How does a binder grip a greasy patch that is bordered by charges? That is the problem posed by this mostly helical site on the ACB domain of Arabidopsis thaliana acyl-CoA-binding domain-containing protein 4. Its leucines and isoleucine offer nonpolar surface to bury, while its acidic side chains need polar partners if they are to give up water.

The target sequence is: YPERFYAAASYVGLDGSDSSAKNVISKFPDDTALLLYALYQQATVGPCNTPKPSAWRPVEQSKWKSWQGLGTMPSIEAMRLFVKILEEDDPGWYS

The starting binder is a nanobody: EVQLVESGGGLVQPGGSLTLSCAASGFTFSSRTMAWYRQAPGKKRELVAGIYDDGSTYYMDSVKGRFTISRDNAKNSVYLQMNSLRAEDTAVYYCAAIFEINRRPLYWGQGTLVTVSS

None of these binders has been made or assayed, so every structure and outcome is a prediction. Numbering is sequential along each chain and follows no antibody scheme.

At the start, the binder relies on its CDR3 loop. Phe99 rests against the target's Leu35, Ser66, Gly69 and Leu70, Asn102 hydrogen-bonds to the backbone of target Asp31, and Arg104 forms salt bridges with target Glu88 and Asp89. Leu106 and Tyr107 cover target Leu81, with Tyr107 also hydrogen-bonding to target Glu77.

## Arginine at 99

What happens if the binder's phenylalanine 99 changes to arginine? The variant underperforms badly in silico. The ring's largely nonpolar contacts give way to no reliable binding pose, probably because a charge is costly to bury among leucines. The starting design remains the current lead.

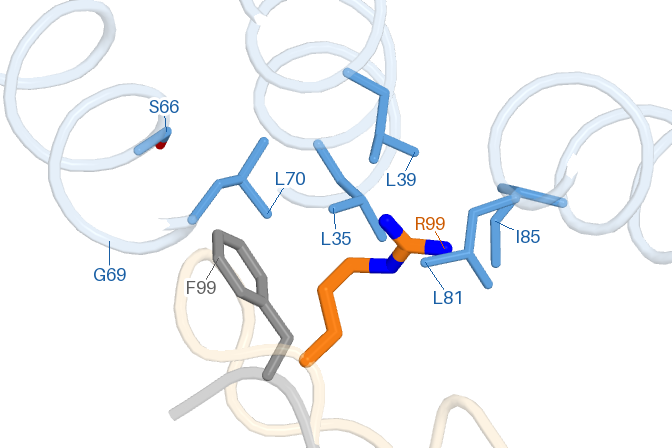
Phenylalanine 99 to arginine is overlaid on the earlier pose, with the old side chain gray, the new one orange, and target residues including Leu35 and Leu70 blue. The close-ups each come from a single predicted structure, whose polar contacts are dashed; a bond that most other predictions lack is treated as absent in the text.

## Phenylalanine at 106

How about leucine 106 to phenylalanine? The modelled interface improves greatly, and this variant becomes the current lead. The ring keeps contact with target Leu81 but gives up a backbone hydrogen bond to target Lys84. As the binder shifts, Phe99 trades the target's Ser66 and Gly69 for Leu39, Leu81 and Ile85, while Arg104 leaves target Leu35. The more hydrophobic seat for Phe99 plausibly explains the gain.

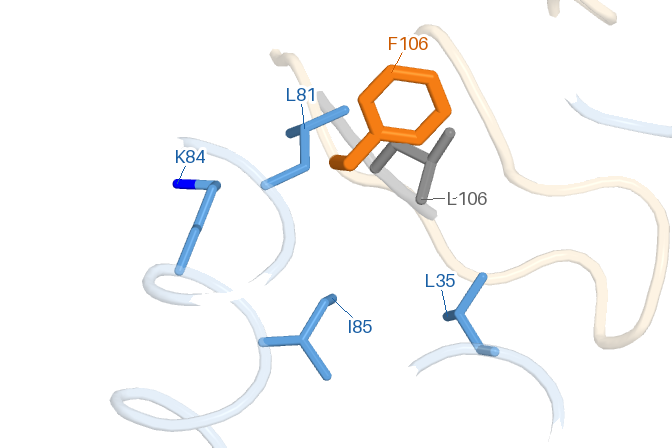
Leucine 106 to phenylalanine is shown beside target Leu35, Leu81, Lys84 and Ile85.

## Positions 101, 104 and 106

What follows from isoleucine 101 to valine, arginine 104 to serine and phenylalanine 106 to tryptophan? Binding is far less likely, by the model, and the current lead stays. No dependable pose emerges. Serine cannot reproduce the arginine's salt bridges to target Glu88 and Asp89, but the smaller valine or bulkier tryptophan could also be responsible.

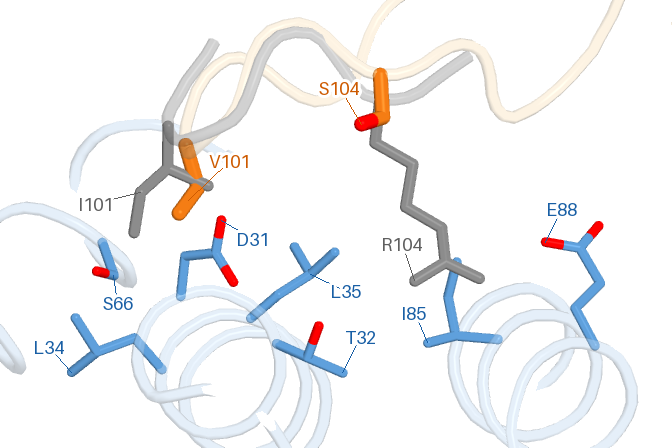
Isoleucine 101 to valine and arginine 104 to serine are overlaid on the earlier pose near target Leu34, Ile85 and Glu88.

## A leucine and two tyrosines

And isoleucine 101 to leucine, asparagine 102 to tyrosine and phenylalanine 106 to tyrosine? This variant outperforms the current lead in silico, and all three replacements carry forward. Residue 101 moves from the target's Leu34 and Ser66 to its Lys65. Tyr102 keeps target Asp31 and adds Leu34 and a hydrogen bond to Ser66, while Tyr106 stays on target Leu81. This comparison alone cannot assign the credit.

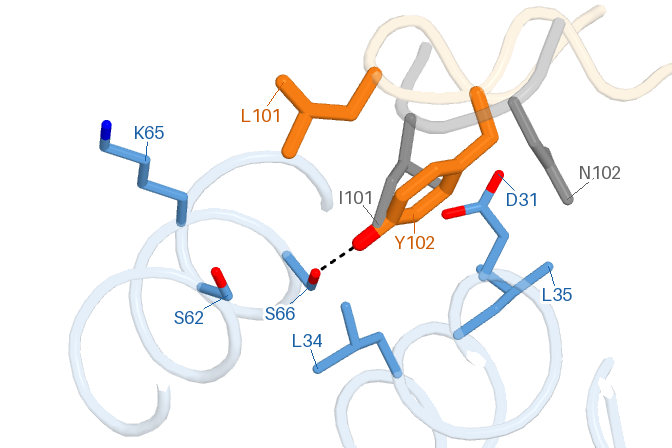
Asparagine 102 to tyrosine and isoleucine 101 to leucine appear with target Asp31, Leu34, Lys65 and Ser66.

## Aliphatic side chains in CDR3

What if leucine 101 to isoleucine joins tyrosine 102 to leucine and tyrosine 106 to leucine? The modelled interface deteriorates sharply, so none is kept. Ile101 only grazes the target, and Leu102 loses the hydrogen bond to target Ser66. In the shifted pose, Phe99 leaves target Leu39 and Leu81, and the binder's Arg32 loses a salt bridge to target Glu77. New contacts with target Leu35 apparently cannot compensate.

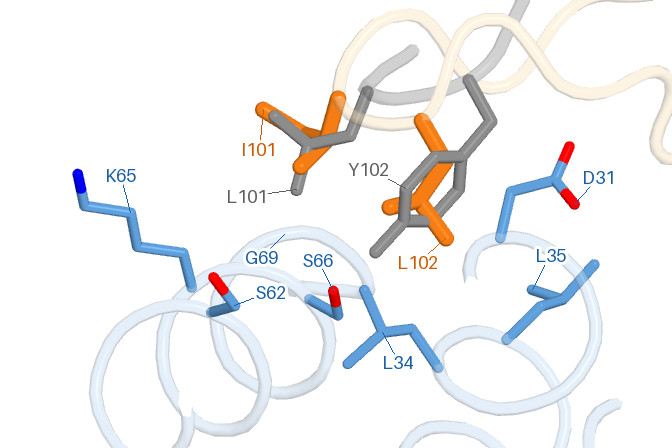
Tyrosine 102 to leucine and leucine 101 to isoleucine appear with target Leu34, Leu35, Lys65 and Ser66.

## The hydroxyl at 106

Does tyrosine 106 to phenylalanine, which removes only a hydroxyl, make a difference? It is expected to hurt a great deal, and tyrosine stays. Either ring lies against target Leu81, but binder Arg32 exchanges its salt bridge with target Glu77 for a hydrogen bond to the backbone of target Leu70. The hydroxyl may therefore support the charge pair indirectly.

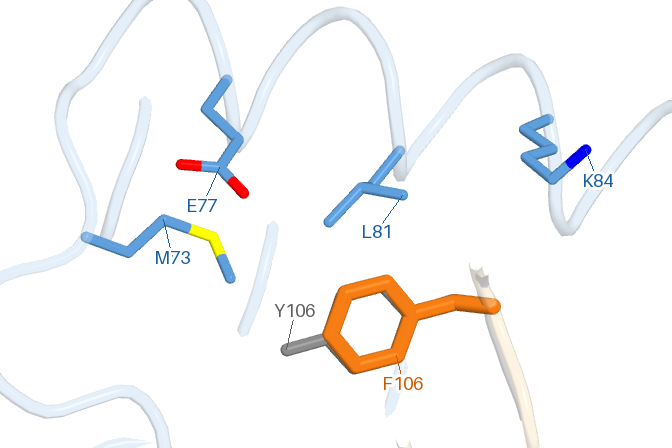
Tyrosine 106 to phenylalanine is shown with target Met73, Glu77, Leu81 and Lys84.

## Histidine at 28

What does threonine 28 to histidine do, over in CDR1? The variant performs about the same in silico and is not adopted. Neither side chain makes lasting contact with the target, which probably explains the indifference.

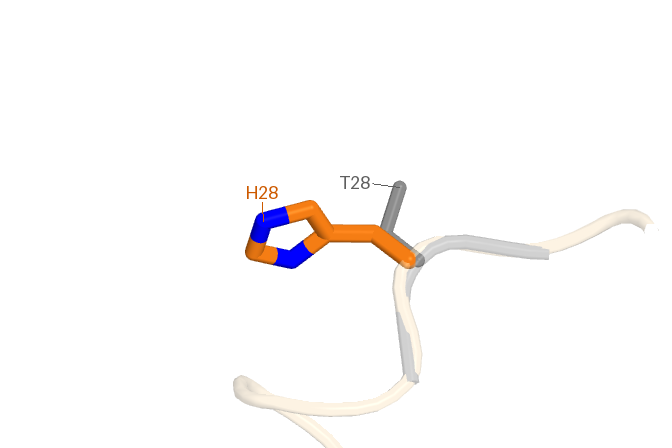
Threonine 28 to histidine is shown with no target residue near enough to draw.

## Threonine at 106

How does tyrosine 106 to threonine fare? By the model, this variant is much less likely to bind, and it is set aside. It yields no trustworthy pose. Threonine has a hydroxyl too, but is presumably too short to cover target Leu81 as the ring does.

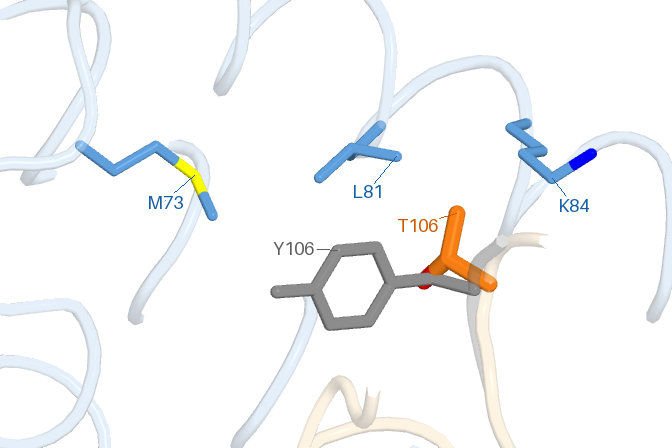
Tyrosine 106 to threonine is overlaid on the earlier pose beside target Met73, Leu81 and Lys84.

## Leucine at 106

What about tyrosine 106 to leucine, the starting residue? The variant underperforms in silico, leaving the current lead in place. Leucine touches target Leu81 and recovers the backbone hydrogen bond to target Lys84. However, Phe99 slides from the target's Leu39 and Leu81 back to Ser66 and Gly69, and binder Arg32 loses its salt bridge. Residue 106 seems to govern how other side chains sit.

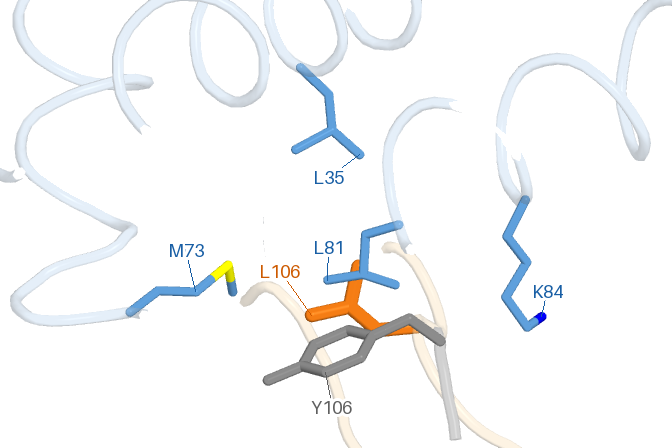
Tyrosine 106 to leucine appears with target Leu35, Met73, Leu81 and Lys84.

## Leucine at 99

What comes of phenylalanine 99 to leucine, one hydrophobe for another? The replacement is expected to hurt severely and is dropped. The ring spans the target's Leu35, Leu39, Leu70, Leu81 and Ile85, whereas the leucine variant cannot be placed with confidence. Filling this cluster seems to take size and shape as well as nonpolar character.

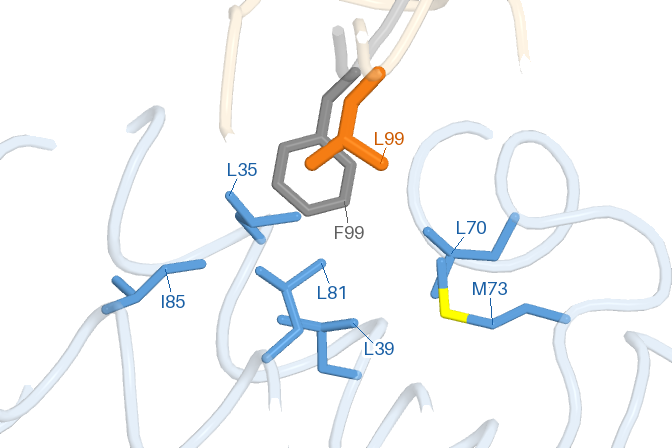
Phenylalanine 99 to leucine is shown among target Leu35, Leu39, Leu70, Leu81 and Ile85.

## Positions 31, 101 and 102

How does the binder take serine 31 to alanine, leucine 101 to isoleucine and tyrosine 102 to leucine? Its modelled interface deteriorates greatly, and the current lead holds. Binder residue 31 merely brushes target Thr72 either way. Ile101 moves onto target Leu34 and Leu35, and binder Arg32 gains target Met73, but Leu102 retains only target Asp31. Losing the tyrosine's other contacts may matter, though no replacement is isolated here.

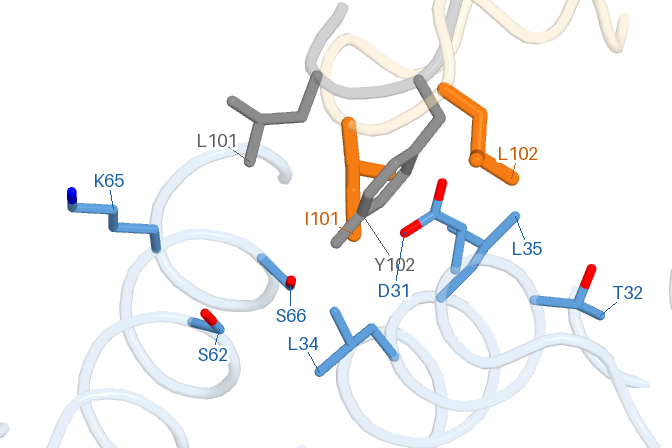
Tyrosine 102 to leucine and leucine 101 to isoleucine are drawn with target Asp31, Leu34, Leu35 and Ser66.

## Positions 100, 101 and 102

What if glutamate 100 to glycine accompanies leucine 101 to isoleucine and tyrosine 102 to leucine? This variant underperforms heavily in silico and is discarded. Glu100 only skims target Gly69, yet the variant has no settled pose. Glycine might loosen the loop, but the other two replacements also occur in poor variants without it.

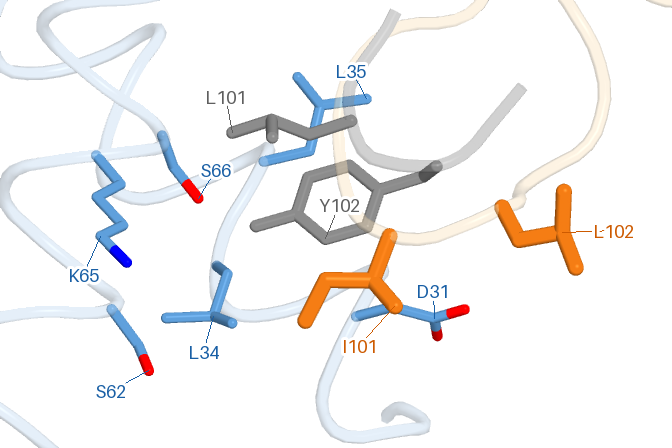
Tyrosine 102 to leucine and leucine 101 to isoleucine are shown near target Asp31, Leu34, Lys65 and Ser66.

## Isoleucine at 106

Where does tyrosine 106 to isoleucine take the design? Binding becomes far less likely, by the model, so tyrosine remains. Contact with target Leu81 survives, but Phe99 again retreats from target Leu39 and Leu81, and binder Arg32 parts from target Glu77. The resemblance to leucine suggests that an aliphatic side chain here cannot hold the same arrangement as tyrosine.

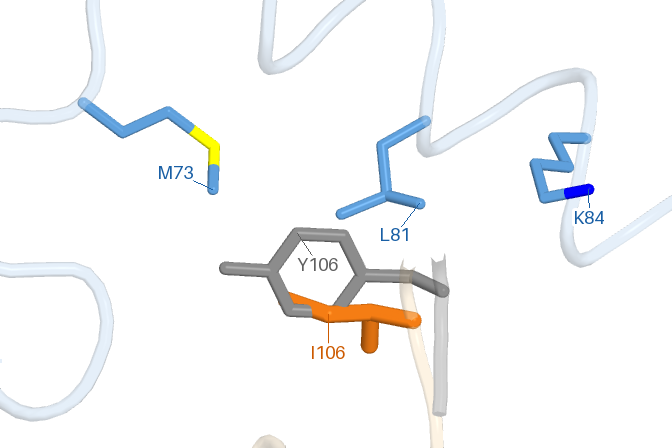
Tyrosine 106 to isoleucine appears beside target Met73, Leu81 and Lys84.

## Positions 27, 101 and 104

What would you expect from phenylalanine 27 to histidine, leucine 101 to glutamine and arginine 104 to leucine? Together they are expected to hurt greatly, and none carries forward. No convincing pose is found. Phe27 hardly meets the target and Leu101 leans on target Lys65, whereas Arg104 engages the target's Thr32, Ile85, Glu88 and Asp89. Its lost charge is a natural suspect, though an unproven one.

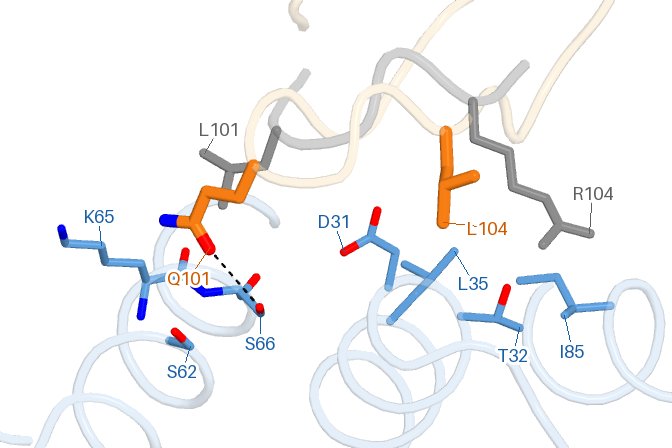
Arginine 104 to leucine and leucine 101 to glutamine are drawn with target Thr32, Lys65 and Ile85.

## Lysine at 32

Does it matter if the binder's arginine 32 changes to lysine? The variant underperforms by a wide margin in silico, and arginine is retained. A complex with a salt bridge to target Glu77 gives way to an uncertain pose. Since both residues are positive, arginine's longer reach or forked hydrogen-bonding group probably makes the difference.

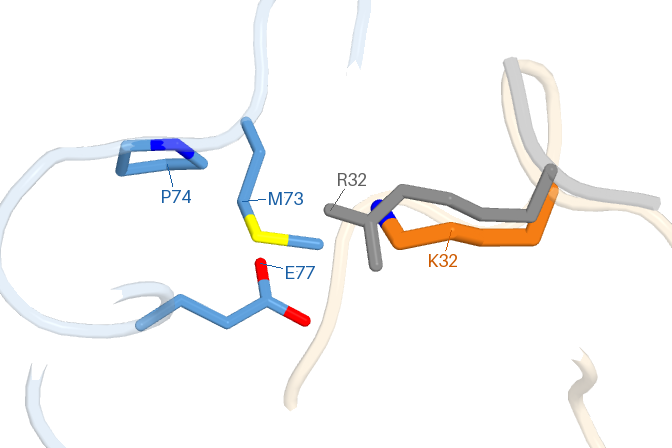
Arginine 32 to lysine is shown with target Met73, Pro74 and Glu77.

## Asparagine at 102

What about tyrosine 102 to asparagine, another return to a starting residue? The modelled interface improves, making this the current lead. Asparagine gives up target Leu34 and Ser66 but hydrogen-bonds to target Asp31. Leu101 now settles on target Leu34 and Leu35, and binder Arg32 adds target Met73. The smaller residue may satisfy the acidic edge while leaving the nonpolar surface to its neighbor.

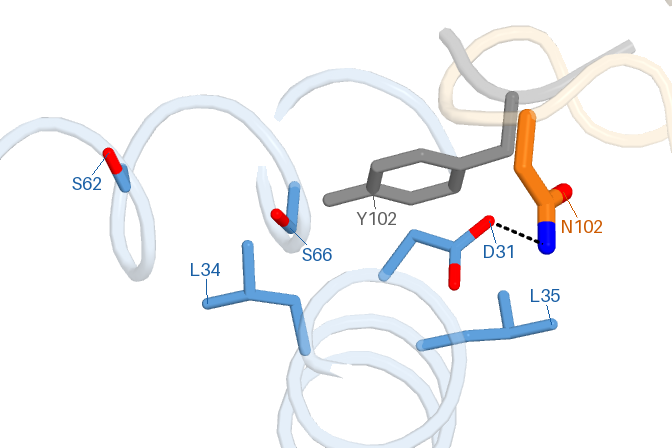
Tyrosine 102 to asparagine appears with target Asp31, Leu34, Leu35 and Ser66.

## Proline in the loop

How do leucine 101 to isoleucine, asparagine 102 to proline and tyrosine 106 to leucine combine? By the model, they make binding much less likely, and the current lead is unchanged. Proline touches the target's Asp31, Leu34 and Leu35 but cannot donate a hydrogen bond. The binder shifts, separating its Arg32 from target Met73 and Glu77, and Phe99 from target Leu39. New backbone hydrogen bonds seem insufficient compensation, and proline cannot be blamed alone.

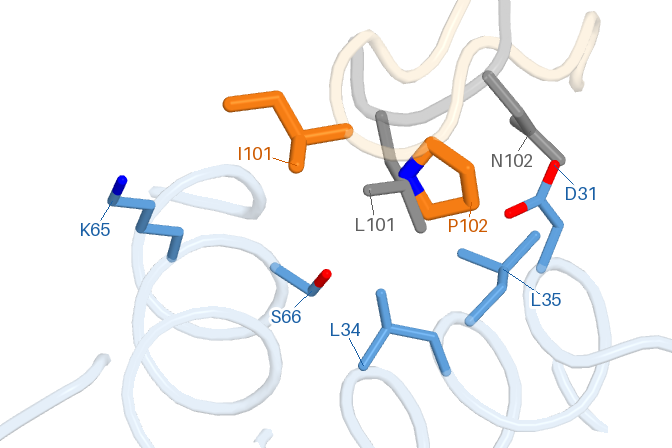
Leucine 101 to isoleucine and asparagine 102 to proline are shown with target Asp31, Leu34, Lys65 and Ser66.

## Leucine at 106 with Asn102

With Asn102 in place, how does tyrosine 106 to leucine behave by itself? The modelled interface deteriorates steeply, and tyrosine is kept. Leucine still meets target Leu81, but the pose moves. Binder Arg32 loses target Met73 and Glu77, while Phe99 exchanges target Leu39 for Ser66. Again, the cost appears to fall elsewhere in the interface.

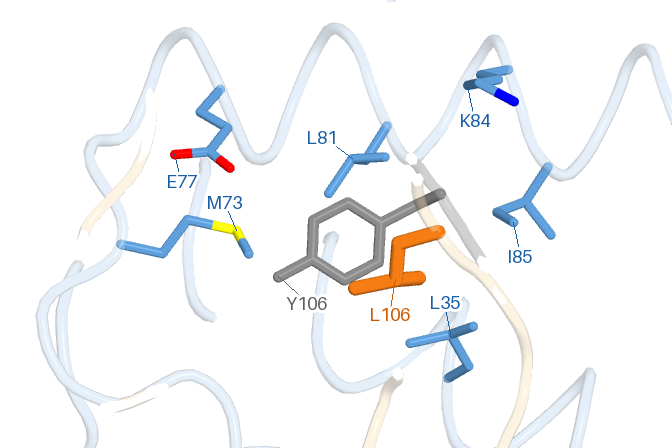
Tyrosine 106 to leucine is drawn with target Met73, Glu77, Leu81 and Lys84.

## Glycine, isoleucine and phenylalanine

What results from glutamate 100 to glycine, leucine 101 to isoleucine and asparagine 102 to phenylalanine? The variant is about as likely to bind, by the model, and the current lead stays. Gly100 has no persistent contact, Ile101 turns to target Lys65, and Phe102 spreads over the target's Asp31, Leu34, Leu35 and Ser66. The ring's coverage may offset the lost hydrogen bond and leucine packing.

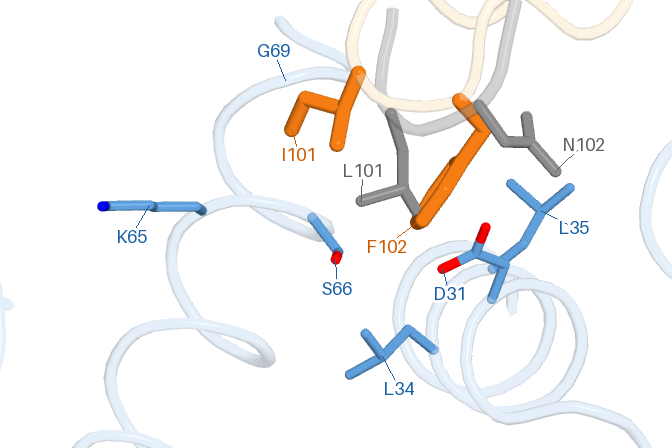
Asparagine 102 to phenylalanine and leucine 101 to isoleucine appear with target Asp31, Leu34, Leu35, Lys65 and Ser66.

## What this target wants

The best design overall is: EVQLVESGGGLVQPGGSLTLSCAASGFTFSSRTMAWYRQAPGKKRELVAGIYDDGSTYYMDSVKGRFTISRDNAKNSVYLQMNSLRAEDTAVYYCAAIFELNRRPYYWGQGTLVTVSS

It differs from the start by isoleucine 101 to leucine and leucine 106 to tyrosine. It far outperforms the start in silico, and its interface is predicted with confidence.

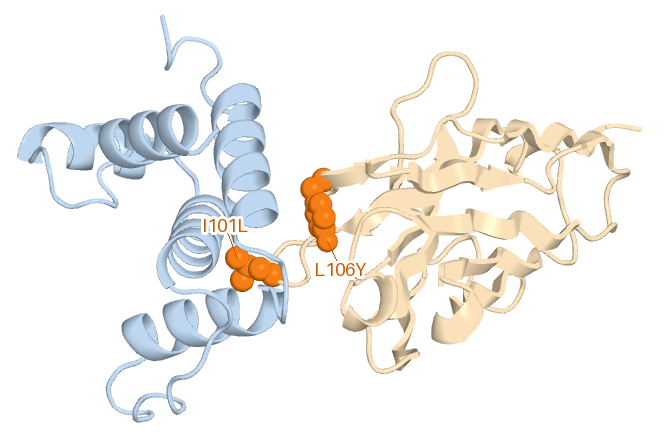
The final complex shows the target in pale blue and the binder in pale orange, with side chains that differ from the start as orange spheres.

The predictions favor an aromatic center, with binder Phe99 seated among the target's Leu35, Leu39, Leu70, Leu81 and Ile85, and binder Tyr106 and Tyr107 over target Leu81. At 106, phenylalanine beats leucine and tyrosine beats phenylalanine, apparently through their effects on the binder's Phe99 and Arg32.

Around that center, they favor arginines facing acids: binder Arg32 against target Glu77, and Arg104 against target Glu88 and Asp89, although Arg104 is never replaced alone. Leu101 on target Leu34 and Leu35 pairs well with Asn102 at target Asp31. This stretch has some latitude, since a combination carrying Phe102 does about as well.

The predictions argue against arginine or leucine at binder position 99, lysine at 32, and aliphatic or small side chains at 106. Combinations that remove Arg104 or put leucine or proline at 102 also fare poorly. They favor replacements that leave Phe99 in its hydrophobic seat and the salt bridges intact.